User: An aspartate on one of this target's helices sits beside a hydrophobic patch, within reach of both chains of an antibody Fv. How does the antibody meet it?

The target is a helix-turn-helix type 11 domain-containing protein from a Candidatus Aenigmatarchaeota archaeon: MVVFSLDKTIKVLIALARERLTKKQKLILRYLRDNHENITVTSLVPVLSEKLNCSESAVWNNLRSLRKASLVSYGCLDSKGIPAKLTDFGEIVSRELEVRV

The starting Fv is: VH: EVQLVESGGGLVQPGGSLRLSCAASGFTISNYYIHWVRQAPGKGLEWVGLINPKNGETIYDPKFQDRATISADNSKNTAYLQMNSLRAEDTAVYYCARFALPNFDYWGQGTLVTVSS VL: DIQMTQSPSSLSASVGDRVTITCRASRDIGSSLNWYQQKPGKAPKVLIYYLDYRKEGVPSRFSGSGSGTDYTLTISSLQPEDFATYYCLQQYSDTLTFGQGTKVEIK

This is the structural model for those sequences.
């Protein structure tokens, strides 16, 4: 039977995120934490491309990885007006990584 | 659109059983823990237990351990709560809720079970 | 088994009042505490999770705090829509426990 403790689960997942997230992914999480405005993913990508000094394609790949990890949510290109934002788990991770990094 | 819908409530005699359904739509239940929470009229929330539908593992509040069974049918995207040996104090609205770390993000509307002779 | 003792069980307050609701756990539960709001006839909604994180859309007048065994939900300036019942929930152990609830009523 798997022991289900919120603190233990969160701490293990933060440790894994610290090891496995790239620098760009961590910067994206920090940007979203600091910028809670309603920004669509299509508006966000060019901004991150400039701030991270990388292609928009690279930004998209990082966002897809973060969404697959349940750290961010956003609409598809067909779902206009859906804001890009941290999930509740993403809020915890972004805070804990910022303290250590 | 994520939705949970409880059903199977109604009037039950003391000593009887209930079997409630929690039908999920907009997500695959095997990817989430599903919890059951109840609330007697005018009273507080009471956690009954949970299931991991991926592997069938369950955890119950000890007060329900002997007479509650939580199960899931992944082909129907539905979780179930069975309770036996019902008493008047089991009269409550029964909720199912989806757990998405770190909190319950979606709840059903609840289904009322009334245990009355 | 972790016991959660919530107080007060009810309170009467006026719009604009500062309201404080407390939960005491039978052991140290760290940050494994959530706060839920419930209005009559509705399912509960999470307000505060993982000790002090405010759910998106929850007004900034709601805040959570605490450590060890003592935890507090504060509403800095009560609004008409805040009259509801509030519950703490511990998620430290594999069996979850709600506090008994605090009904906040209009004075």
């Amino acid at each position: 039977m798997v022991v289900f403790s919120l603190d233990k689960t969160i701490k293990v997942l933060i440790a894994l995120a610290r090891e496995r997230l790239t620098k760009k992914q961590k910067l994206i999480l920090r940007y979203l934490r600091d910028n809670h405005e309603n920004i669509t993913v299509t508006s966000l990508v060019p901004v991150l491309s400039e701030k991270l000094n990388c292609s928009e394609s690279a930004v998209w790949n990082n966002l897809r990885s973060l969404r697959k990890a349940s750290l961010v949510s956003y609409g598809c290109l067909d779902s206009k007006g859906i804001p890009a934002k941290l999930t509740d788990f993403g809020e915890i991770v972004s805070r804990e990584l910022e303290v250590r990094v | 659109e994520v939705q949970l819908v409880e059903s199977g409530g109604g009037l039950v005699q003391p000593g009887g059983s209930l079997r409630l359904s929690c039908a999920a739509s907009g997500f695959t239940i095997s990817n989430y823990y599903i919890h059951w929470v109840r609330q007697a009229p005018g009273k507080g929330l009471e956690w009954v237990g949970l299931i991991n539908p991926k592997n069938g593992e369950t955890i119950y509040d000890p007060k329900f351990q002997d007479r509650a069974t939580i199960s899931a049918d992944n082909s129907k995207n539905t979780a179930y709560l069975q309770m036996n040996s019902l008493r008047a104090e089991d009269t409550a609205v029964y909720y199912c809720a989806r757990f998405a770390l770190p909190n319950f993000d979606y709840w059903g509307q609840g289904t009322l079970v009334t245990v009355s002779s | 088994d972790i016991q959660m003792t919530q107080s007060p069980s009810s309170l009467s307050a006026s719009v604009g009042d500062r309201v404080t609701i407390t939960c005491r756990a039978s052991r140290d539960i760290g940050s494994s505490l959530n706060w839920y709001q419930q209005k009559p006839g509705k399912a509960p909604k999470v307000l505060i999770y993982y000790l002090d994180y405010r759910k998106e859309g929850v007004p900034s007048r709601f805040s959570g705090s605490g450590s060890g065994t003592d935890y507090t939900l504060t509403i800095s300036s009560l609004q008409p829509e805040d009259f509801a019942t509030y519950y703490c929930l511990q998620q430290y152990s594999d069996t979850l426990t709600f506090g008994q609830g605090t009904k906040v009523e209009i004075k």

Model: Every structure and binding verdict here comes from computation, not experiment. With numbering sequential along each chain, that aspartate is target Asp88. It hydrogen-bonds with heavy Asn103 and light Tyr49 and forms a salt bridge with light Lys55. Nearby, heavy Leu101, heavy Pro102 and light Tyr50 cover target Leu6, Ile10, Phe89 and Ile92, while light-chain loops follow the target from Phe4 to Asp7.

User: What does light I29N/G30P/S31Y/Y92F do?

Model: The modelled interface deteriorates sharply, and the mutant has no reliable placement. Light Tyr92 bonded to target Ser5 through its backbone, which phenylalanine retains, and the other positions made little contact. A distorted light CDR1 is one possible cause.

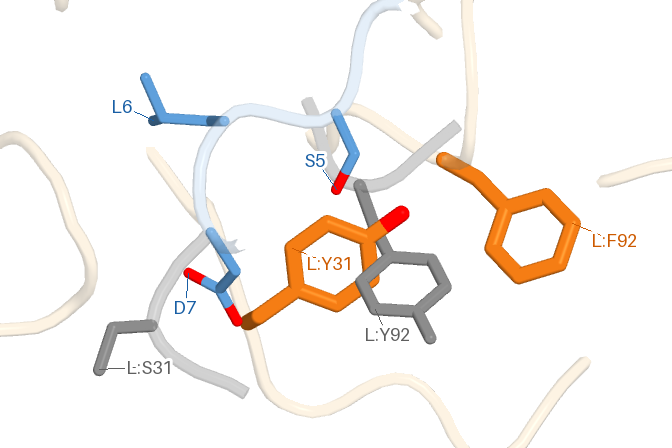
Light S31Y/Y92F is laid onto the earlier pose near target Ser5, Leu6 and Asp7, with old side chains gray, new ones orange and target residues blue. These views use one predicted model apiece and draw its polar contacts as dashes; the discussion ignores those that don't recur across predictions.

User: And light G30R/Y50G/Y53F/S93K?

Model: This is predicted to be very harmful, leaving no dependable binding mode. Glycine removes the light Tyr50 ring from target Leu6, Ile10 and Ile92, and light Phe53 lacks the hydroxyl for bonding to target Arg95. Losing the ring plausibly matters, but no swap is isolated.

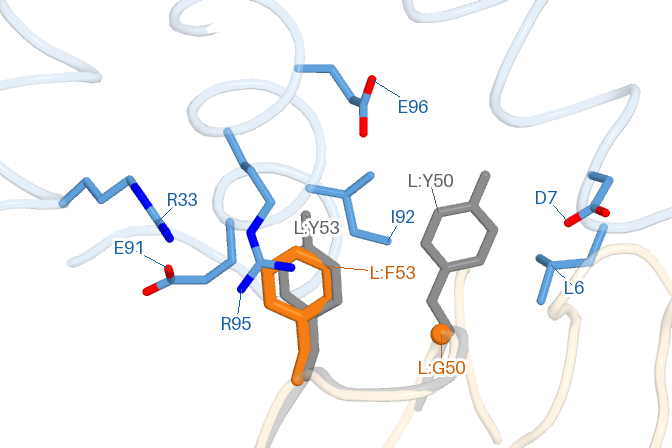
Light Y50G/Y53F is laid onto the earlier pose near target Leu6, Ile92 and Arg95.

User: What about light D94N?

Model: It is predicted to be harmless, with no gain, so the start remains the running best. Asparagine rests against target Phe4 as aspartate did, suggesting that this contact needs no charge.

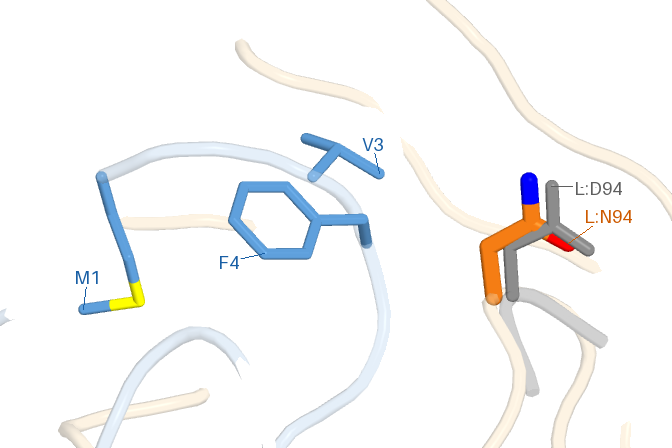
Light D94N appears beside target Met1, Val3 and Phe4.

User: How does heavy P102Y with light Y50T/Y92Q/D94S fare?

Model: The modelled interface deteriorates greatly, and placement becomes uncertain. Heavy Pro102 nestled among target Leu6, Asp88, Phe89 and Ile92. Tyrosine may crowd that space while light Thr50 covers too little of the patch, though the swaps cannot be judged separately.

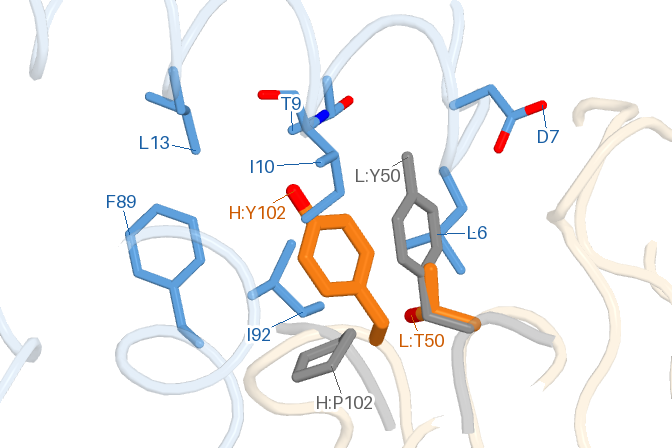
Heavy P102Y and light Y50T are laid onto the earlier pose near target Leu6, Ile10, Phe89 and Ile92.

User: What happens with light S32R?

Model: This swap alone is predicted to be very harmful. Serine hydrogen-bonded to the backbone of target Asp7, whereas arginine yields no trustworthy complex. A position so near the target's main chain probably has little room for a long side chain.

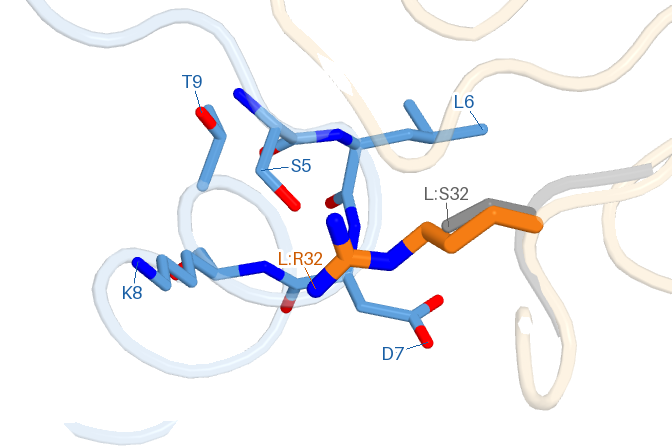
Light S32R is laid onto the earlier pose beside target Leu6, Asp7 and Lys8.

User: And heavy N103H with light L96N?

Model: The modelled interface improves, making this the running best. Heavy His103 keeps the hydrogen bond to target Asp88 and adds packing against it, as a polar ring can. Light Asn96 grazes target Phe4, where leucine had no steady contact, and heavy Glu57 gains contacts with target Met1 and Val2. Either swap could be responsible.

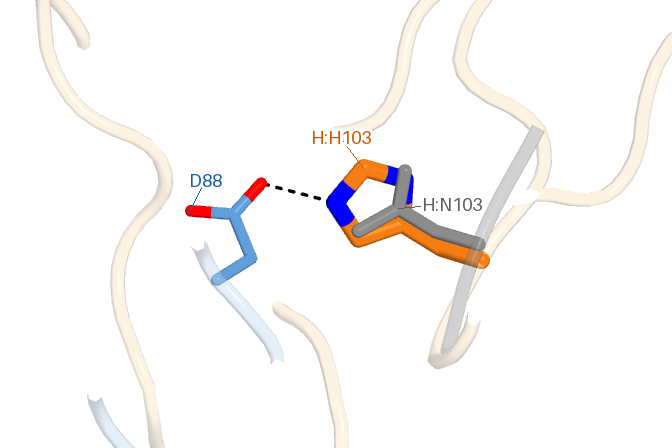
Heavy N103H appears beside target Asp88.

User: What does light S31K do on that background?

Model: The modelled interface holds level, and the swap is not kept. Unlike serine, lysine reaches target Glu96 for a salt bridge, but light Asp52 and Tyr53 lose their polar links to target Arg95. The gains and losses may cancel.

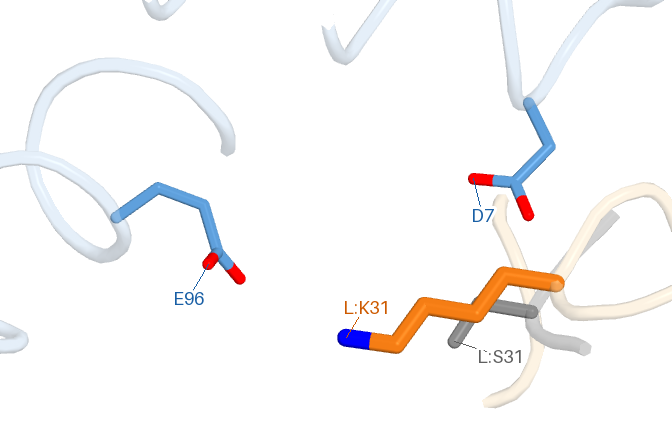
Light S31K is shown with target Asp7 and Glu96.

User: How about heavy L50M/E57D/L101N with light Y53F?

Model: Together they are predicted to be harmless, leaving the running best unchanged. Heavy Asn101 keeps leucine's contact with target Phe89 but loses Thr9 and Ile10, while heavy Met50 and Asp57 touch target Phe4. Light Phe53 still lies against target Glu91, Ile92 and Arg95 without a hydrogen bond, so the hydroxyl seems dispensable here.

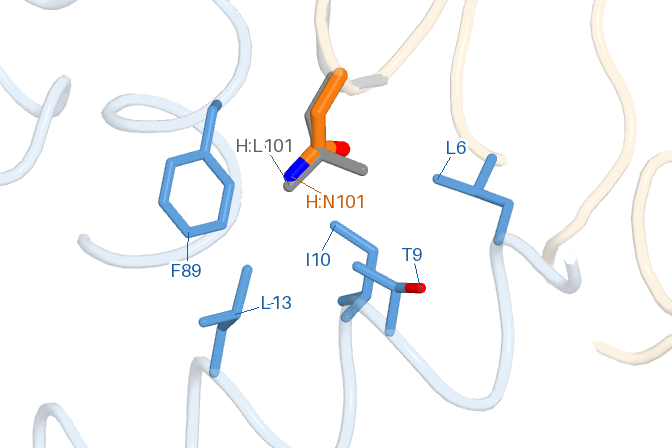
Heavy L101N is shown near target Thr9, Ile10 and Phe89.

User: And heavy Y33S/I59L with light Y49R/Y92F?

Model: The modelled interface deteriorates severely. Light Arg49 forms salt bridges with target Asp88 and Glu91 but gives up tyrosine's contact with Ile92. Heavy His103 loses its bond to target Asp88, and heavy positions 33 and 99 both lose target Phe4. New charge pairs apparently cannot offset the combined losses.

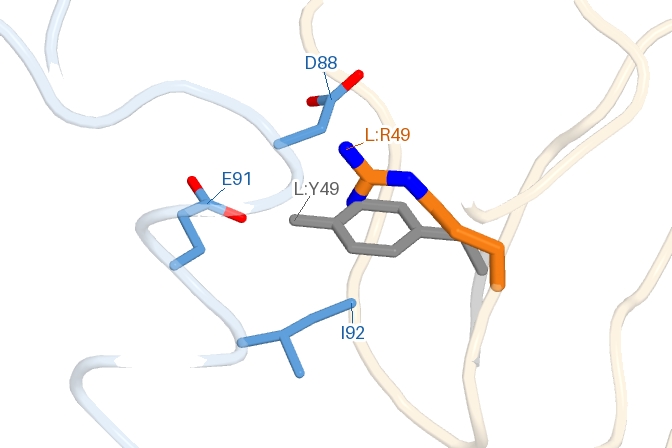
Light Y49R appears with target Asp88, Glu91 and Ile92.

User: What about heavy P102T with light Y49R?

Model: The pair is predicted to be very harmful, with no credible docking. Both original residues lay against target Asp88 and Ile92, and the tyrosine also hydrogen-bonded to that aspartate. Their rings may supply a shape that threonine and flexible arginine cannot jointly reproduce.

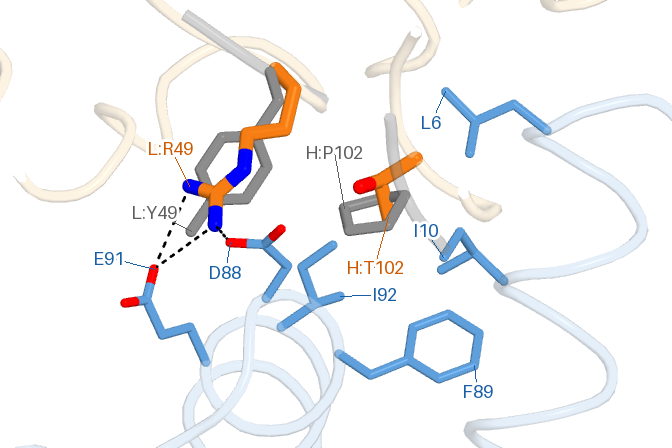
Heavy P102T and light Y49R are shown near target Asp88, Phe89 and Ile92.

User: How does heavy Y33E fare?

Model: It is predicted to be harmful. Tyrosine leaned against target Phe4, whereas glutamate only brushes target Val3, and heavy Phe99 loses Phe4 too. A carboxylate is probably a poor partner for that nonpolar ring.

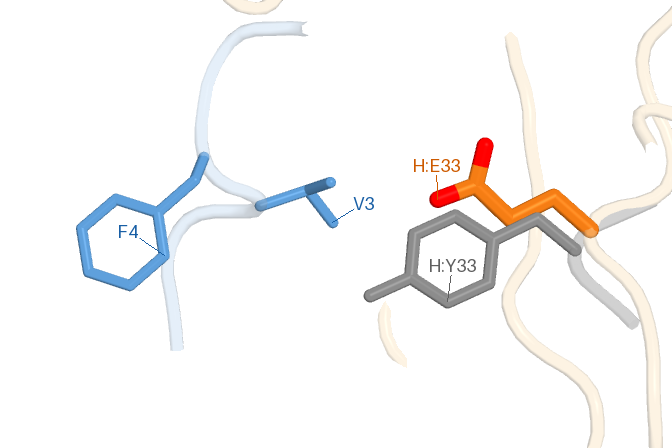
Heavy Y33E appears beside target Val3 and Phe4.

User: And heavy F99Y?

Model: The modelled interface is about as good as before, and the swap is not adopted. Packing against target Phe4 gives way to glancing contact with Phe4 and Leu6, and heavy Glu57 loses its bonds to the target's N-terminal backbone. The contacts do not explain why this costs so little.

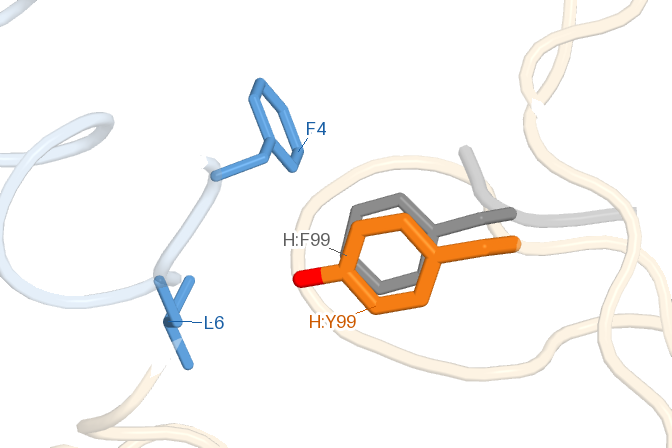
Heavy F99Y is shown with target Phe4 and Leu6.

User: What does light Y92D do?

Model: It is predicted to be helpful and joins the running best. Tyrosine bonded to target Ser5 through its backbone, while aspartate uses its side chain, a good acceptor for a hydroxyl. Light Ser93 gains a backbone pairing with target Phe4, and light Ser31 and Tyr50 engage target Asp7. The shorter residue may let these loops settle closer, although heavy Glu57 loses contacts.

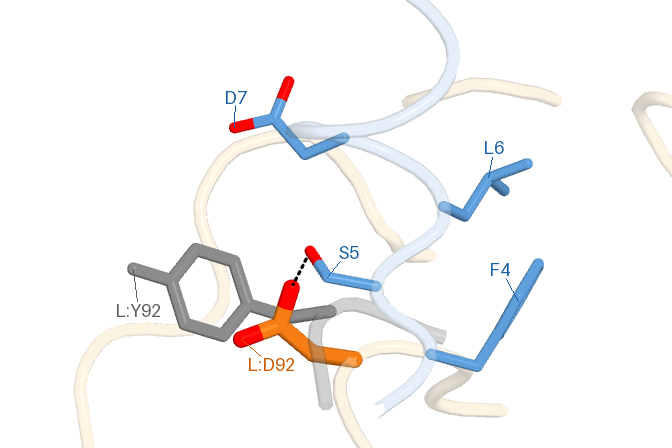
Light Y92D appears alongside target Phe4, Ser5, Leu6 and Asp7.

User: What happens with light I29V/G30N/S32V/Y50F?

Model: The modelled interface deteriorates drastically, and no convincing arrangement emerges. Light Ser32 and Tyr50 both hydrogen-bonded to target Asp7, which the other swapped residues only skimmed. Removing both hydroxyls is a likely cause, though not an isolated one.

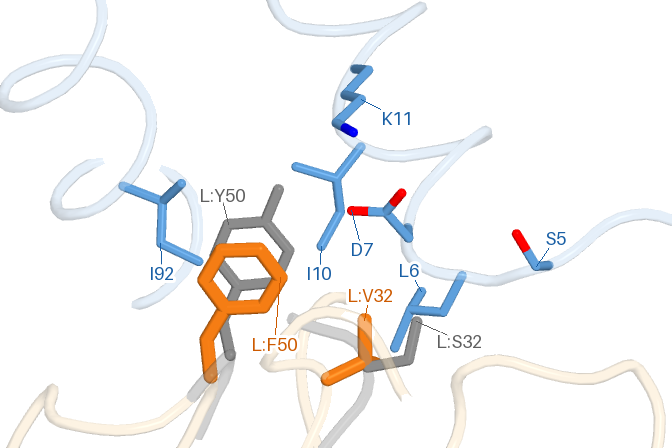
Light S32V/Y50F is shown near target Leu6, Asp7, Ile10 and Ile92.

User: And light S31K/Q91M/D94N/T95V?

Model: The modelled interface improves, so all these swaps enter the running best. Light Lys31 keeps the backbone bond to target Asp7 and adds packing. Light Met91 retains glutamine's backbone pairing and contact with target Leu6, and its nonpolar side chain may suit leucine better. Light Asn94 loses a bond to the backbone of target Phe4, and light Val95 makes no steady contact. S31K and D94N were each neutral on earlier backgrounds, but that does not settle the credit.

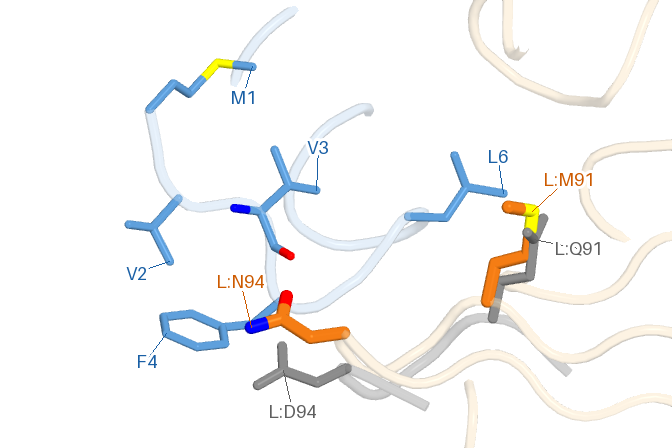
Light Q91M/D94N appears with target Val2, Val3, Phe4 and Leu6.

User: How about heavy E57M with light S32Q/Y53M/M91F?

Model: This mutant is predicted to be very harmful, and the antibody shifts. Light Gln32 and Phe91 meet target Ile10 instead of bonding to the backbone of Asp7 and Leu6, perhaps because of their bulk. Light Met53 keeps tyrosine's packing but not its bond to target Glu96, and light Lys31 ends up near the like charge of target Arg95.

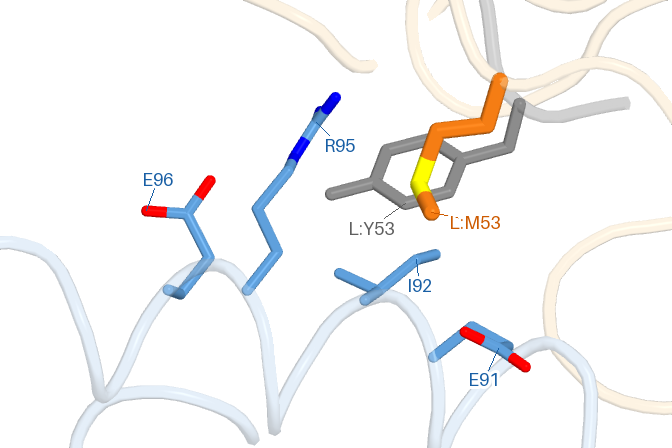
Light Y53M is shown with target Glu91, Ile92, Arg95 and Glu96.

User: What about heavy Y33F/N55L with light S32I/S93G?

Model: The modelled interface deteriorates steeply. Light Ile32 touches target Leu6 and Asp7 but lacks serine's hydrogen bond. Light Gly93 loses the backbone pairing with target Phe4, possibly through added flexibility. The heavy positions give up only faint contacts, so the light swaps are the likelier cause.

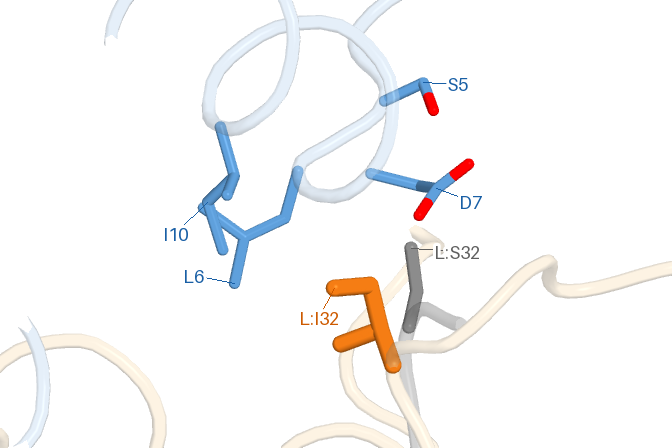
Light S32I appears beside target Ser5, Leu6, Asp7 and Ile10.

User: And heavy N55S with light K31N/D92Y/N94D?

Model: It is predicted to be harmful, so the running best stands. Light Tyr92 returns to a backbone bond with target Ser5, light Ser93 loses its pairing with target Phe4, and light Asn31 scarcely reaches target Asp7. This fits the earlier benefit of light Asp92, though the other swaps may contribute.

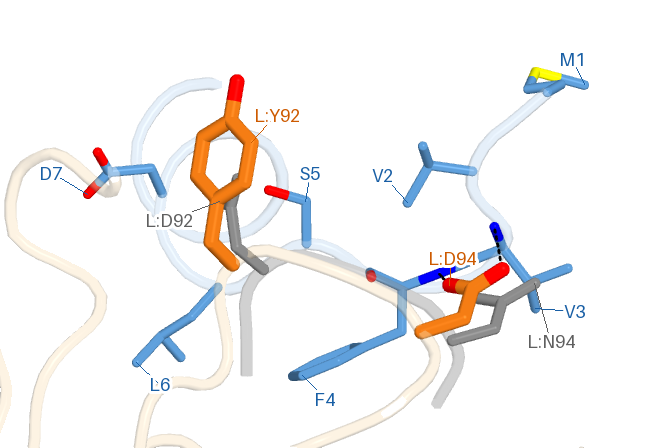
Light D92Y/N94D is shown along the target from Met1 to Asp7.

User: Which design is best overall?

Model: It carries heavy N103H and light S31K/Q91M/Y92D/D94N/T95V/L96N. Its interface is confidently modelled and predicted to be far better than the starting one.

Its sequences are: VH: EVQLVESGGGLVQPGGSLRLSCAASGFTISNYYIHWVRQAPGKGLEWVGLINPKNGETIYDPKFQDRATISADNSKNTAYLQMNSLRAEDTAVYYCARFALPHFDYWGQGTLVTVSS VL: DIQMTQSPSSLSASVGDRVTITCRASRDIGKSLNWYQQKPGKAPKVLIYYLDYRKEGVPSRFSGSGSGTDYTLTISSLQPEDFATYYCLQMDSNVNTFGQGTKVEIK

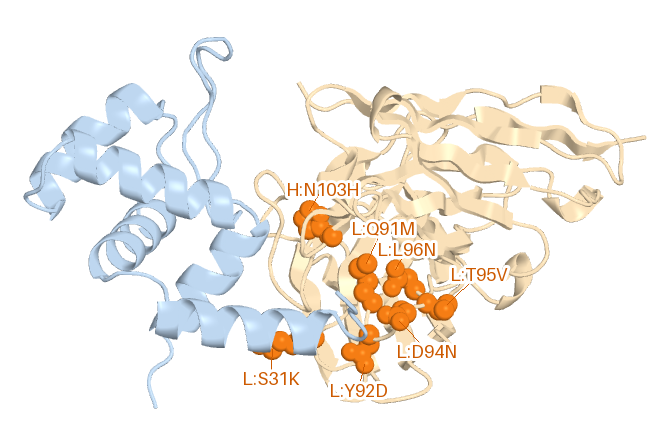
The whole final complex shows the target in pale blue and the binder in pale orange, with side chains that differ from the start as orange spheres.

User: What does this target want from a binder?

Model: The predictions favor surrounding target Asp88 with partners that both bond and pack: heavy His103, light Tyr49 and light Lys55. On the neighboring hydrophobic patch they favor compact heavy Pro102 and aromatic light Tyr50, though these are only ever swapped alongside other residues. Heavy Leu101 and the hydroxyl of light Tyr53 appear more negotiable.

From target Phe4 to Asp7, they favor a close fit to the main chain. That means small, polar light Ser32, a short acceptor at light Asp92 for target Ser5, and backbone bonds from light Lys31, Met91 and Ser93.

They argue against enlarging light Ser32, since every mutant doing so fares far worse, and against glutamate at heavy position 33. With less certainty, they also disfavor replacing light Tyr50 or trading light Tyr49 for arginine. A new salt bridge brings no predicted gain here when existing packing and hydrogen bonds are lost along the way.